Q: What is the target?

A: Mitochondrial dimethyladenosine transferase 1 from Onchocercidae, a family of parasitic nematodes, possibly just one domain of the protein.

Q: Here is the target sequence: YVTFQVVEKVCRRIFNYRQKYVIKGVRSLYPKELAKDLADDLLERCRIDPTTTAICLGVEQFADVCYIYEEHCRKYPGVFLYEHSNQDRTLEELASLPNAIPPPNPFDKEFPSEGVKFSDAAALFHE

And here is the starting minibinder, 63 residues long: PNQEELQAMAKPAAIGISNAFDEADEEGEMTPAIERKALGSIRDLYDIIQGQFELRERLAAEQ

Predicted starting complex, target first:
């Protein structure tokens, strides 16, 4: 499981650079001070060639990208709130904000979908 | 769904996202109408990605 906001953010950045090497879009997911190290780590762990174009990614590769990015968002508070198009706030400022990491997984490890509601945490950033 | 079926479902979603971004490039901005189109295809891809994780859990449990 990954959060919807992570999938949406990964989609927006990757498809914004859809005809470029995938490393371009992946680096845009991270603030400048983290981008090189975390983008390289992500692509290495996903076993994706950095010169692959985004339109050539399969569903397994895309799922892996989202999974590792969410892990990075939990390890580095503020990355989840980082917007490539709006760099007015520092990572330190973003890390101090509410929801500086992704919300908890609404599904535990259980098969039953207990406690999942329409008003899940994914709606918090849609205004 | 198996791996092949997930990939077949993902292709139209990915094409939909790509088309929305092509429209945004031509328009020069991500208008609200283009945004809604992009988000619809992104939600489809999100559902398919959850299916991908579920398939992996199923296959791991069969070992």
């Amino acid at each position: 499981y990954v959060t919807f906001q992570v999938v949406e953010k990964v989609c927006r950045r990757i498809f914004n650079y859809r005809q470029k090497y995938v490393i371009k879009g992946v680096r845009s997911l991270y603030p400048k001070e983290l981008a090189k190290d975390l983008a390289d780590d992500l692509l290495e762990r996903c076993r994706i060639d950095p010169t692959t174009t985004a339109i050539c990614l399969g569903v397994e590769q895309f799922a892996d990208v989202c999974y590792i990015y969410e892990e990075h968002c939990r390890k580095y508070p503020g990355v989840f709130l980082y917007e490539h198009s709006n760099q007015d706030r520092t990572l330190e400022e973003l890390a101090s904000l509410p929801n500086a990491i992704p919300p908890p997984n609404p599904f535990d490890k259980e098969f039953p979908s207990e406690g999942v509601k329409f008003s899940d945490a994914a709606a918090l950033f849609h205004e | 769904p198996n791996q092949e079926e997930l990939q077949a479902m993902a292709k139209p979603a990915a094409i939909g996202i790509s088309n929305a971004f092509d429209e945004a490039d031509e328009e020069g901005e991500m208008t609200p109408a283009i945004e809604r189109k992009a988000l619809g295809s992104i939600r489809d891809l999100y559902d398919i990605i959850q299916g991908q994780f579920e398939l992996r859990e199923r296959l791991a449990a069969e070992q």

Where is the site?

A: The binder's two helices cover a mostly helical surface, where the target's nonpolar Phe4, Phe15, Val59 and Phe62 are flanked by Arg12, Arg18, Glu60 and Asp64. All structures and outcomes here come from a prediction model, not from measurement. Each candidate is compared with the baseline, the best design so far.

Q: Choose a label for the binder replacements Ile49→Tyr/Arg56→Tyr: beneficial, detrimental or neutral.

A: Strongly detrimental, by prediction. In helix 2, Ile49 rests against the target's Ala63, while Arg56 forms salt bridges with its Glu60 and Asp64. The candidate has no reliable placement. Tyrosine may crowd the first site and cannot supply positive charge at the second.

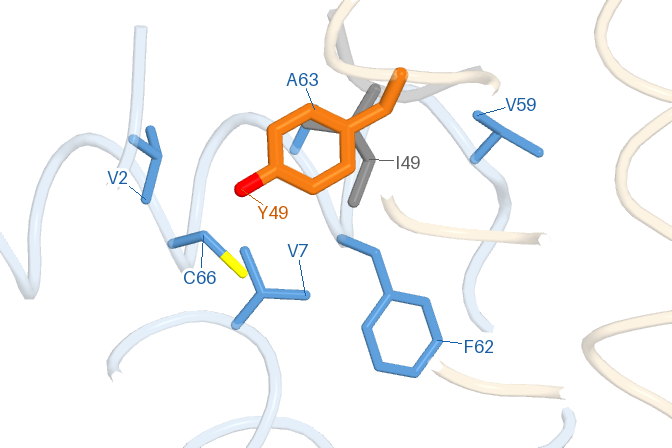
Ile49→Tyr near the target's Val7, Phe62 and Ala63, with the old side chain gray, the new one orange and target residues blue. Here and below, any dashes link polar atoms that lie close in one sampled model; the discussion ignores those that don't recur across predictions.

Q: Does Leu6→Met/Leu39→Ala/Gln52→Arg bring stronger binding?

A: No, predicted binding weakens greatly. Position 6 in helix 1 stays peripheral, and Ala39 loses leucine's contact with the target's Glu8. Arg52 pairs with the target's Glu60 but gives up Ala63, and the binder's Arg56 loses its own bridge to Glu60. The arginines may be competing.

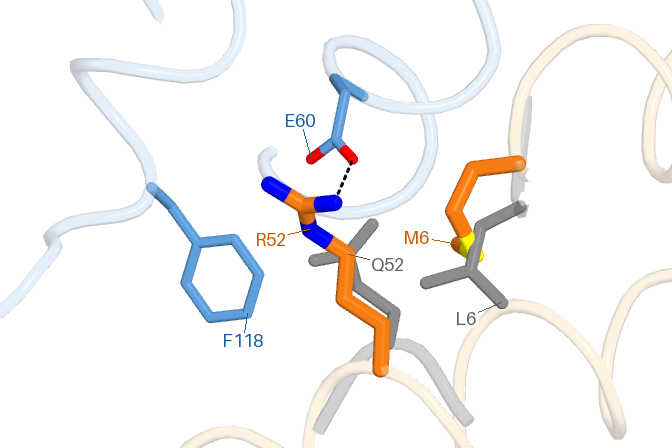
Gln52→Arg and Leu6→Met with the target's Glu60 and Phe118, the old binder overlaid on the new pose.

Q: Characterise the outcome of Gln7→Leu/Phe21→Tyr.

A: Impaired binding is predicted. Both are in helix 1. Gln7 hydrogen-bonds to the backbone of the target's Val59, which leucine's side chain cannot do. Tyr21 keeps phenylalanine's contacts with the target's Phe15, Asn16 and Arg18 but loses Arg12. Either change could contribute.

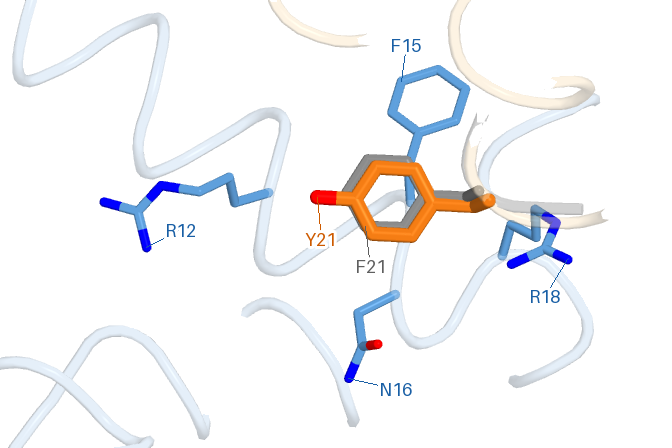
Phe21→Tyr among the target's Arg12, Phe15, Asn16 and Arg18.

Q: What's the outcome of Glu35→Asp/Ile48→Thr?

A: A predicted improvement, and both replacements enter the baseline. In helix 2, the shorter Asp35 preserves the salt bridge to the target's Arg12, and Thr48 settles against its Val59, which isoleucine only grazes. The binder's Ile17 also reaches the target's Cys11. Smaller side chains may allow closer seating, though neither is tested alone.

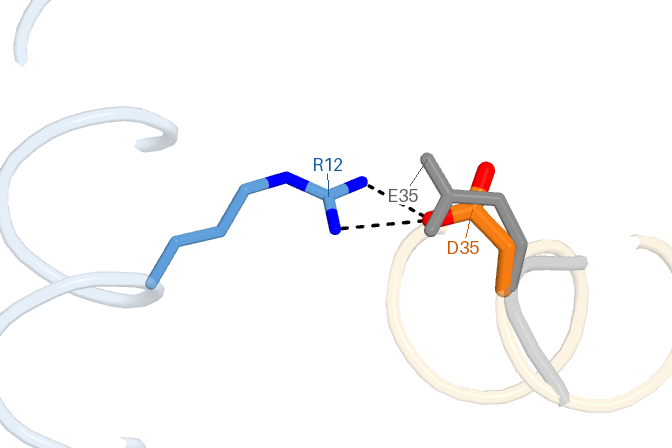
Glu35→Asp beside the target's Arg12, the old binder overlaid on the new pose.

Q: Say whether Phe21→Tyr/Glu29→Lys/Phe53→Leu hurts or helps.

A: Neither, in the model, so the baseline stands. Tyr21 keeps the contacts of phenylalanine this time, and loop position 29 makes no lasting contact either way. Leu53, in helix 2, loses the target's Tyr67 but retains Tyr1, Val2 and Ala63. Tyrosine at 21 looks tolerable, pointing toward Leu7 as the earlier problem.

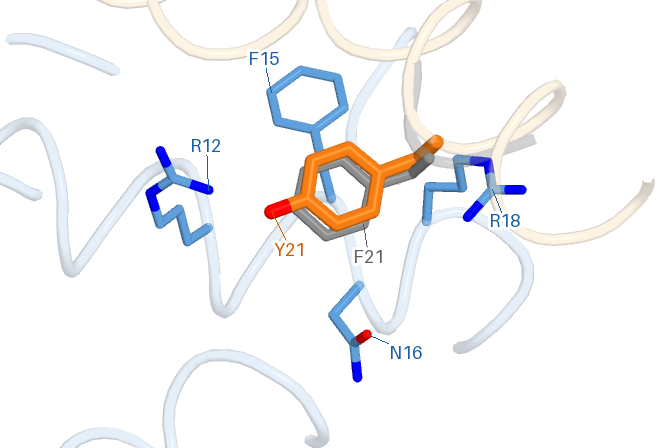
Phe21→Tyr with the target's Arg12, Phe15, Asn16 and Arg18.

Q: Which label fits Ile49→Leu/Arg56→Gln?

A: Detrimental, as predicted. Leu49 touches the target's Val7, Phe62 and Ala63, just as the baseline's isoleucine does. Neutral Gln56 forfeits the salt bridges to the target's Glu60 and Asp64, the likelier cause. The binder's Gln50 also loses its hydrogen bond to the backbone of the target's Val2.

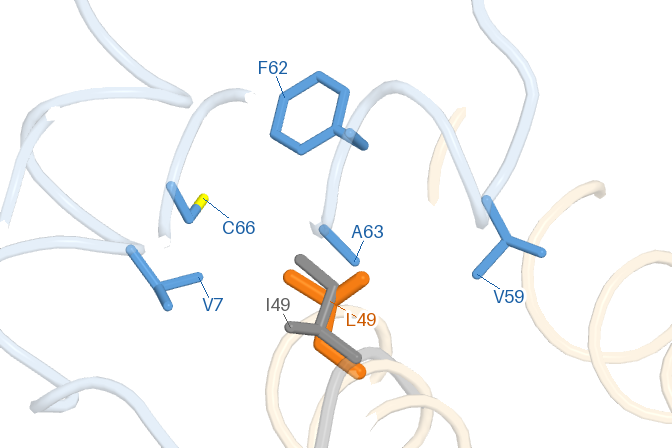
Ile49→Leu near the target's Val7, Phe62 and Ala63, the old binder overlaid on the new pose.

Q: Does Leu6→Met/Ile42→Asp/Arg56→Tyr strengthen binding?

A: No, it is expected to weaken sharply, and the model cannot place the binder with confidence. Leu6 is marginal, but Ile42 in helix 2 nestles among the target's Phe4, Glu8, Cys11 and Arg12. Aspartate there would probably bury a charge near Glu8, while Tyr56 again removes a partner for the target's acids.

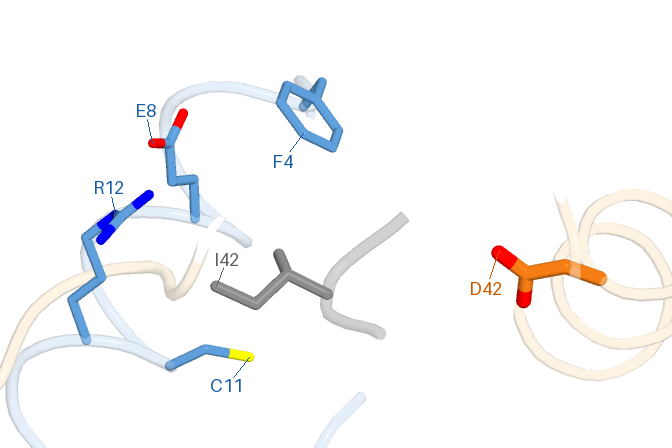
Ile42→Asp near the target's Phe4, Glu8, Cys11 and Arg12, the candidate overlaid on the baseline pose.

Q: How would you characterise Glu54→Ala/Glu57→Lys?

A: Improved binding, by prediction, and both are carried forward. Late in helix 2, Glu54 leans on the target's Tyr1 and Glu57 hydrogen-bonds to it. Ala54 only brushes Tyr1, and Lys57 just reaches the target's Phe107. These sparser contacts do not explain the gain.

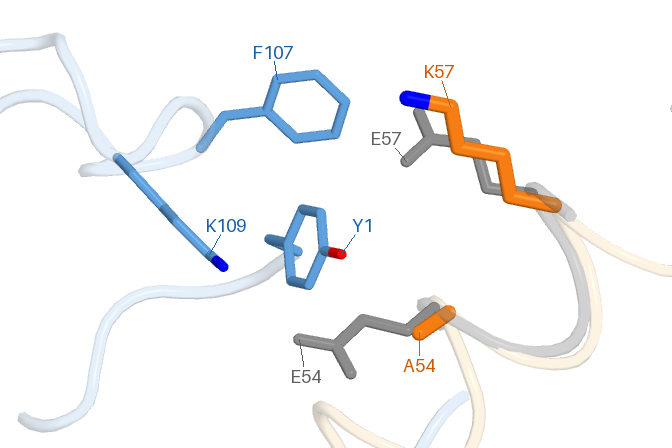
Glu57→Lys and Glu54→Ala near the target's Tyr1, Phe107 and Lys109.

Q: What comes of Gln52→Tyr/Ala54→Glu?

A: A large reduction in predicted binding. Gln52 lies against the target's Val59, Glu60 and Ala63. Tyr52 loses Val59, and the restored Glu54 finds no stable partner. The binder's Gln7 hydrogen bond and Thr48 contact with Val59 also vanish, suggesting that the ring disturbs the fit.

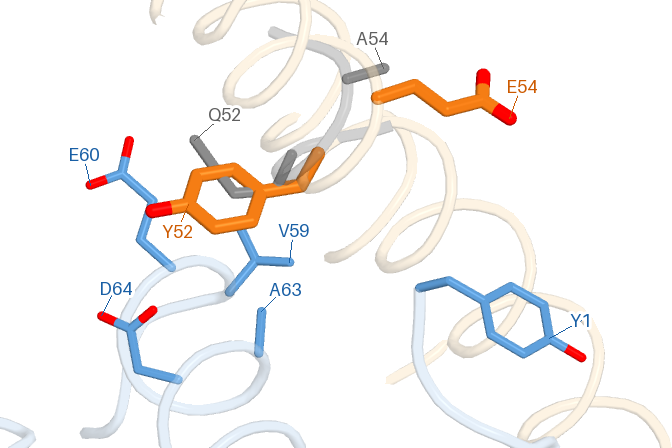
Gln52→Tyr and Ala54→Glu with the target's Tyr1, Val59, Glu60 and Ala63.

Q: Does Arg43→Val/Gln50→Met hurt or help?

A: It hurts badly in the prediction, leaving the binding position uncertain. In helix 2, Arg43 lies against the target's Phe4, and Gln50 hydrogen-bonds to the backbone of its Val2. Valine could still offer a nonpolar contact, but methionine lacks the amide for that bond.

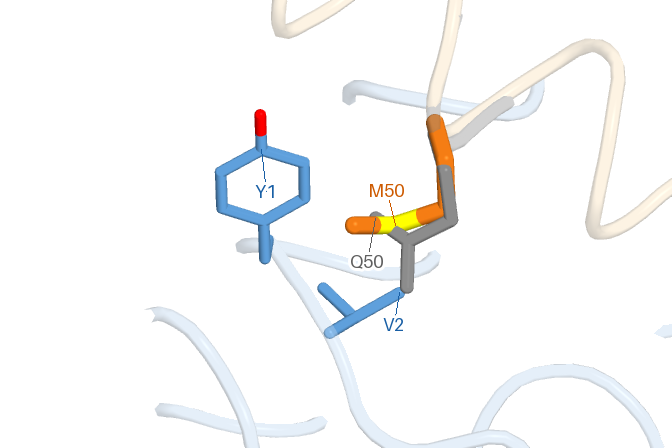
Gln50→Met beside the target's Tyr1 and Val2, the candidate overlaid on the baseline pose.

Q: Pick a label for Pro12→Ala/Arg43→Val.

A: Strongly detrimental, the model predicts, with no dependable pose. Pro12 in helix 1 has no persistent target contact, but replacing it could alter the helix's shape. Valine shortens the side chain facing the target's Phe4. The contacts cannot settle which matters.

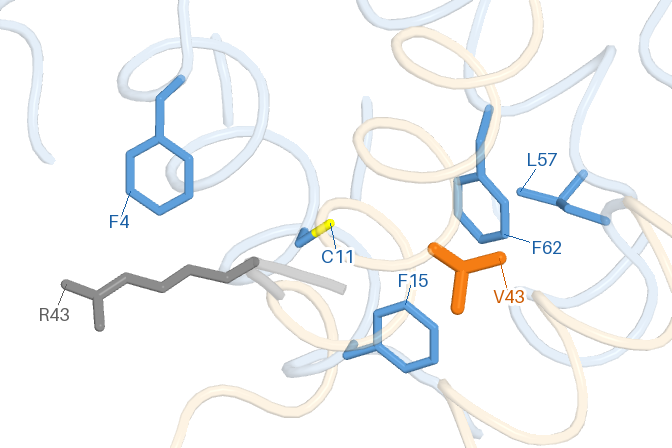
Arg43→Val with the target's Phe4, Cys11 and Phe15, the candidate overlaid on the baseline pose.

Q: Is binding stronger with Gln3→Asn/Ala14→Val/Gln52→Lys?

A: No, it is predicted to be much weaker. In helix 1, Asn3 withdraws from the target's Glu60, while Val14 meets its Phe15 more fully. Lys52 forms a salt bridge with Glu60 but leaves the target's Val59 and Ala63. As with arginine, the new charge pair may not repay the lost fit.

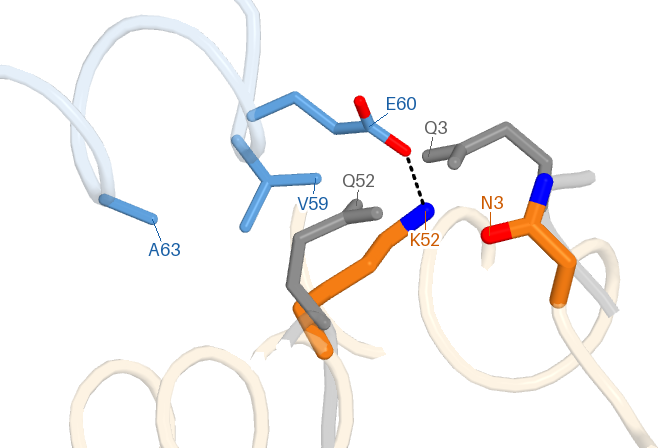
Gln52→Lys and Gln3→Asn near the target's Val59, Glu60 and Ala63.

Q: Characterise Arg43→Val/Gln50→Met/Ala54→Glu.

A: Severely impaired binding is predicted, without a trustworthy placement. Returning glutamate to position 54, near the target's Tyr1, does not rescue the Val43/Met50 pair. The missing hydrogen bond to the target's Val2 remains a plausible cause.

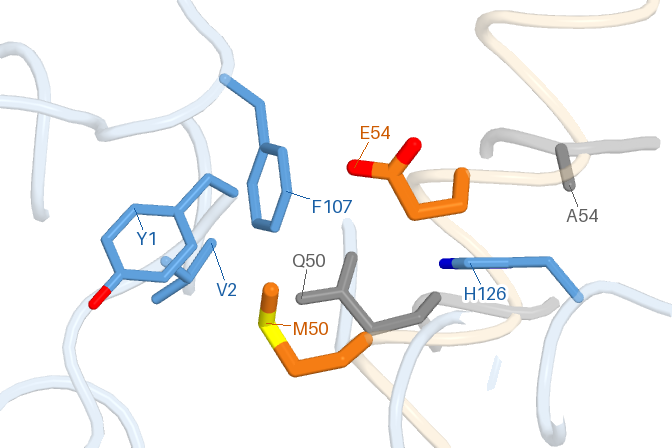
Gln50→Met and Ala54→Glu near the target's Tyr1, Val2 and Phe107.

Q: What's the outcome of Ala38→Leu/Arg43→Val/Lys57→Glu?

A: A predicted improvement, and all three join the baseline. Leu38 in helix 2 grazes the target's Arg12, where alanine makes no steady contact. Val43 keeps the contact with its Phe4. Glu57 regains the hydrogen bond to the target's Tyr1 and meets Phe111. The binder's Tyr46 and Asp47 also engage the target's Phe118. Credit cannot be divided, but Val43 is evidently acceptable here, so its earlier setbacks may reflect the accompanying replacements.

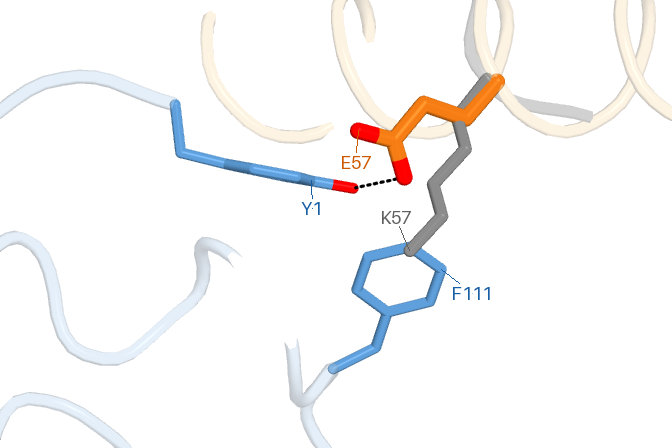
Lys57→Glu beside the target's Tyr1 and Phe111, the old binder overlaid on the new pose.

Q: Say whether Leu6→Glu/Phe21→Leu/Glu57→Asp helps or hurts.

A: It hurts predicted binding greatly. Glu6 puts negative charge near the target's Glu60, and neighboring Gln7 in the binder loses its hydrogen bond. Leu21 gives up the target's Arg12 and Asn16, while the shorter Asp57 no longer reaches its Tyr1. Repulsion and lost reach may both contribute.

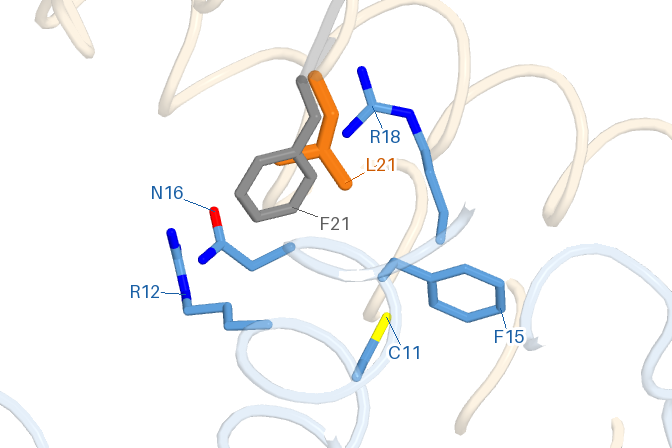
Phe21→Leu among the target's Arg12, Phe15, Asn16 and Arg18.

Q: Which label suits Leu38→Glu/Gln50→Trp?

A: Strongly detrimental, by prediction, and no convincing pose emerges. Leu38 is only lightly engaged. Gln50 fits against the target's Tyr1, Val2 and Phe118 while bonding to Val2's backbone, an arrangement that bulky tryptophan probably cannot reproduce.

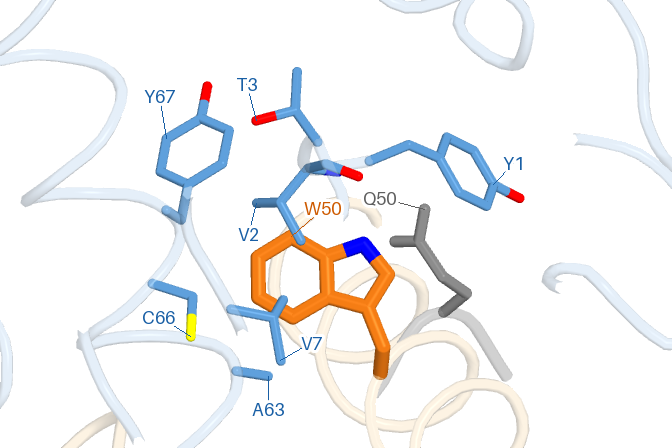
Gln50→Trp near the target's Tyr1, Val2 and Tyr67, the candidate overlaid on the baseline pose.

Q: Does Phe21→Tyr/Leu45→Glu give stronger binding?

A: No, computed binding falls steeply, and the placement is unresolved. Since Tyr21 is tolerated in an earlier candidate, suspicion falls on Glu45. It replaces a helix 2 leucine lying against the target's Phe62, bringing charge to a nonpolar surface.

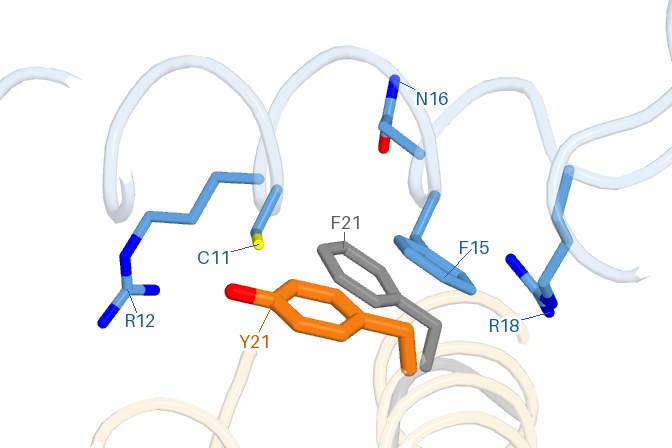
Phe21→Tyr near the target's Arg12, Phe15 and Arg18, the candidate overlaid on the baseline pose.

Q: Characterise the effect of Ile42→Met/Ile49→Tyr/Phe53→Ile.

A: Greatly impaired binding is expected, with no credible pose. This reshapes much of helix 2's nonpolar face: Ile42 at the target's Phe4 and Cys11, Ile49 at its Phe62 and Ala63, and Phe53 at its Tyr1 and Tyr67. Tyr49 may again be too large, though it is never tested alone.

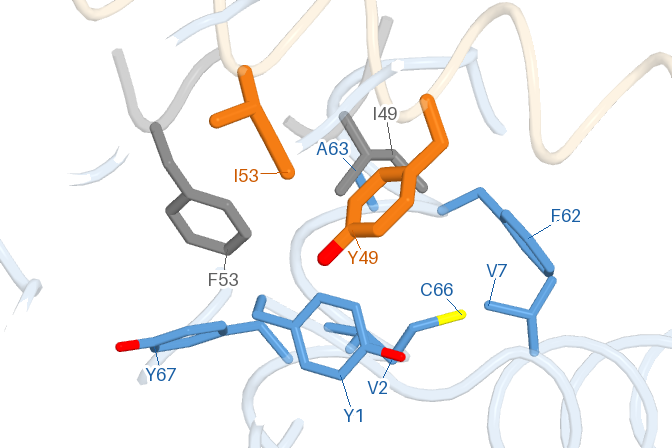
Ile49→Tyr and Phe53→Ile near the target's Tyr1, Phe62, Ala63 and Tyr67.

Q: What results from Gln3→Lys/Gln50→Asn?

A: A large predicted reduction. Lys3 adds a salt bridge to the target's Glu60, and Asn50 keeps the backbone bond to its Val2 but otherwise draws away from that residue. The binder's Tyr46 gains contact with the target's Tyr1, while Gln7 loses its bond to the target's Val59, suggesting a shifted fit.

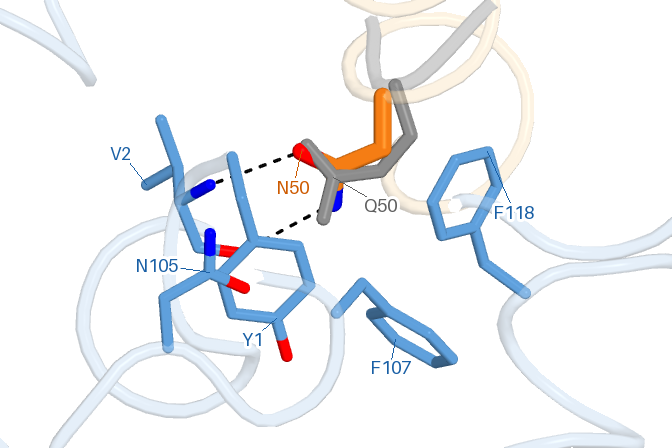
Gln50→Asn near the target's Tyr1, Val2 and Phe118.

Q: Which design is best overall?

A: The one carrying Glu35→Asp/Ala38→Leu/Arg43→Val/Ile48→Thr/Glu54→Ala, with position 57 back at its original glutamate. Its interface is confidently modelled, and its predicted binding is far better than the starting design's.

Its sequence is: PNQEELQAMAKPAAIGISNAFDEADEEGEMTPAIDRKLLGSIVDLYDTIQGQFALRERLAAEQ

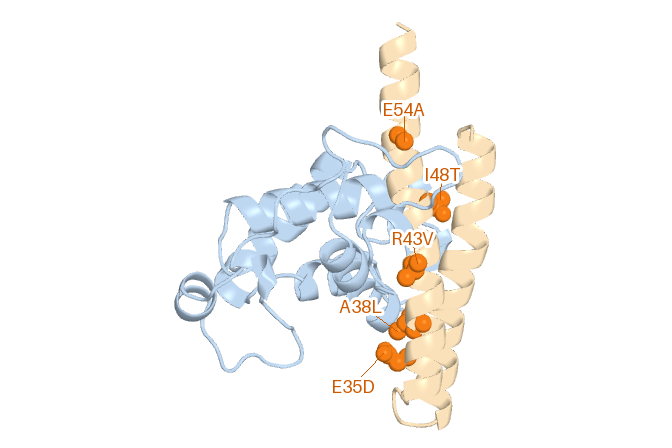
The whole final complex, with the target pale blue, the binder pale orange and side chains differing from the start as orange spheres.

Q: What does this target want from a binder?

A: The predictions favor a nonpolar center, with the binder's Ile42, Leu45 and Ile49 covering the target's Phe4, Cys11, Phe62 and Ala63. They favor an aromatic ring at binder position 21 against the target's Phe15, while position 53 appears to accept phenylalanine or leucine.

Around that center, they favor glutamines at binder positions 7 and 50 for the target's Val59 and Val2 backbones, and Gln52 and the small Thr48 beside Val59. Charges are best matched: the binder's Asp35 with the target's Arg12, Asp22 and Asp25 with its Arg18, and Arg56 with its Glu60 and Asp64. The binder's Tyr46, Asp47 and Glu57 extend the interface toward the target's Phe118 and Phe111.

Because the replacements come in groups, the warnings are inferences. The predictions disfavor acids at binder positions 6, 42 and 45, large rings at 49, 50 and 52, and losing Arg56. Extra positive charges near the target's Glu60 also look unhelpful, since those new salt bridges come with lost contacts elsewhere.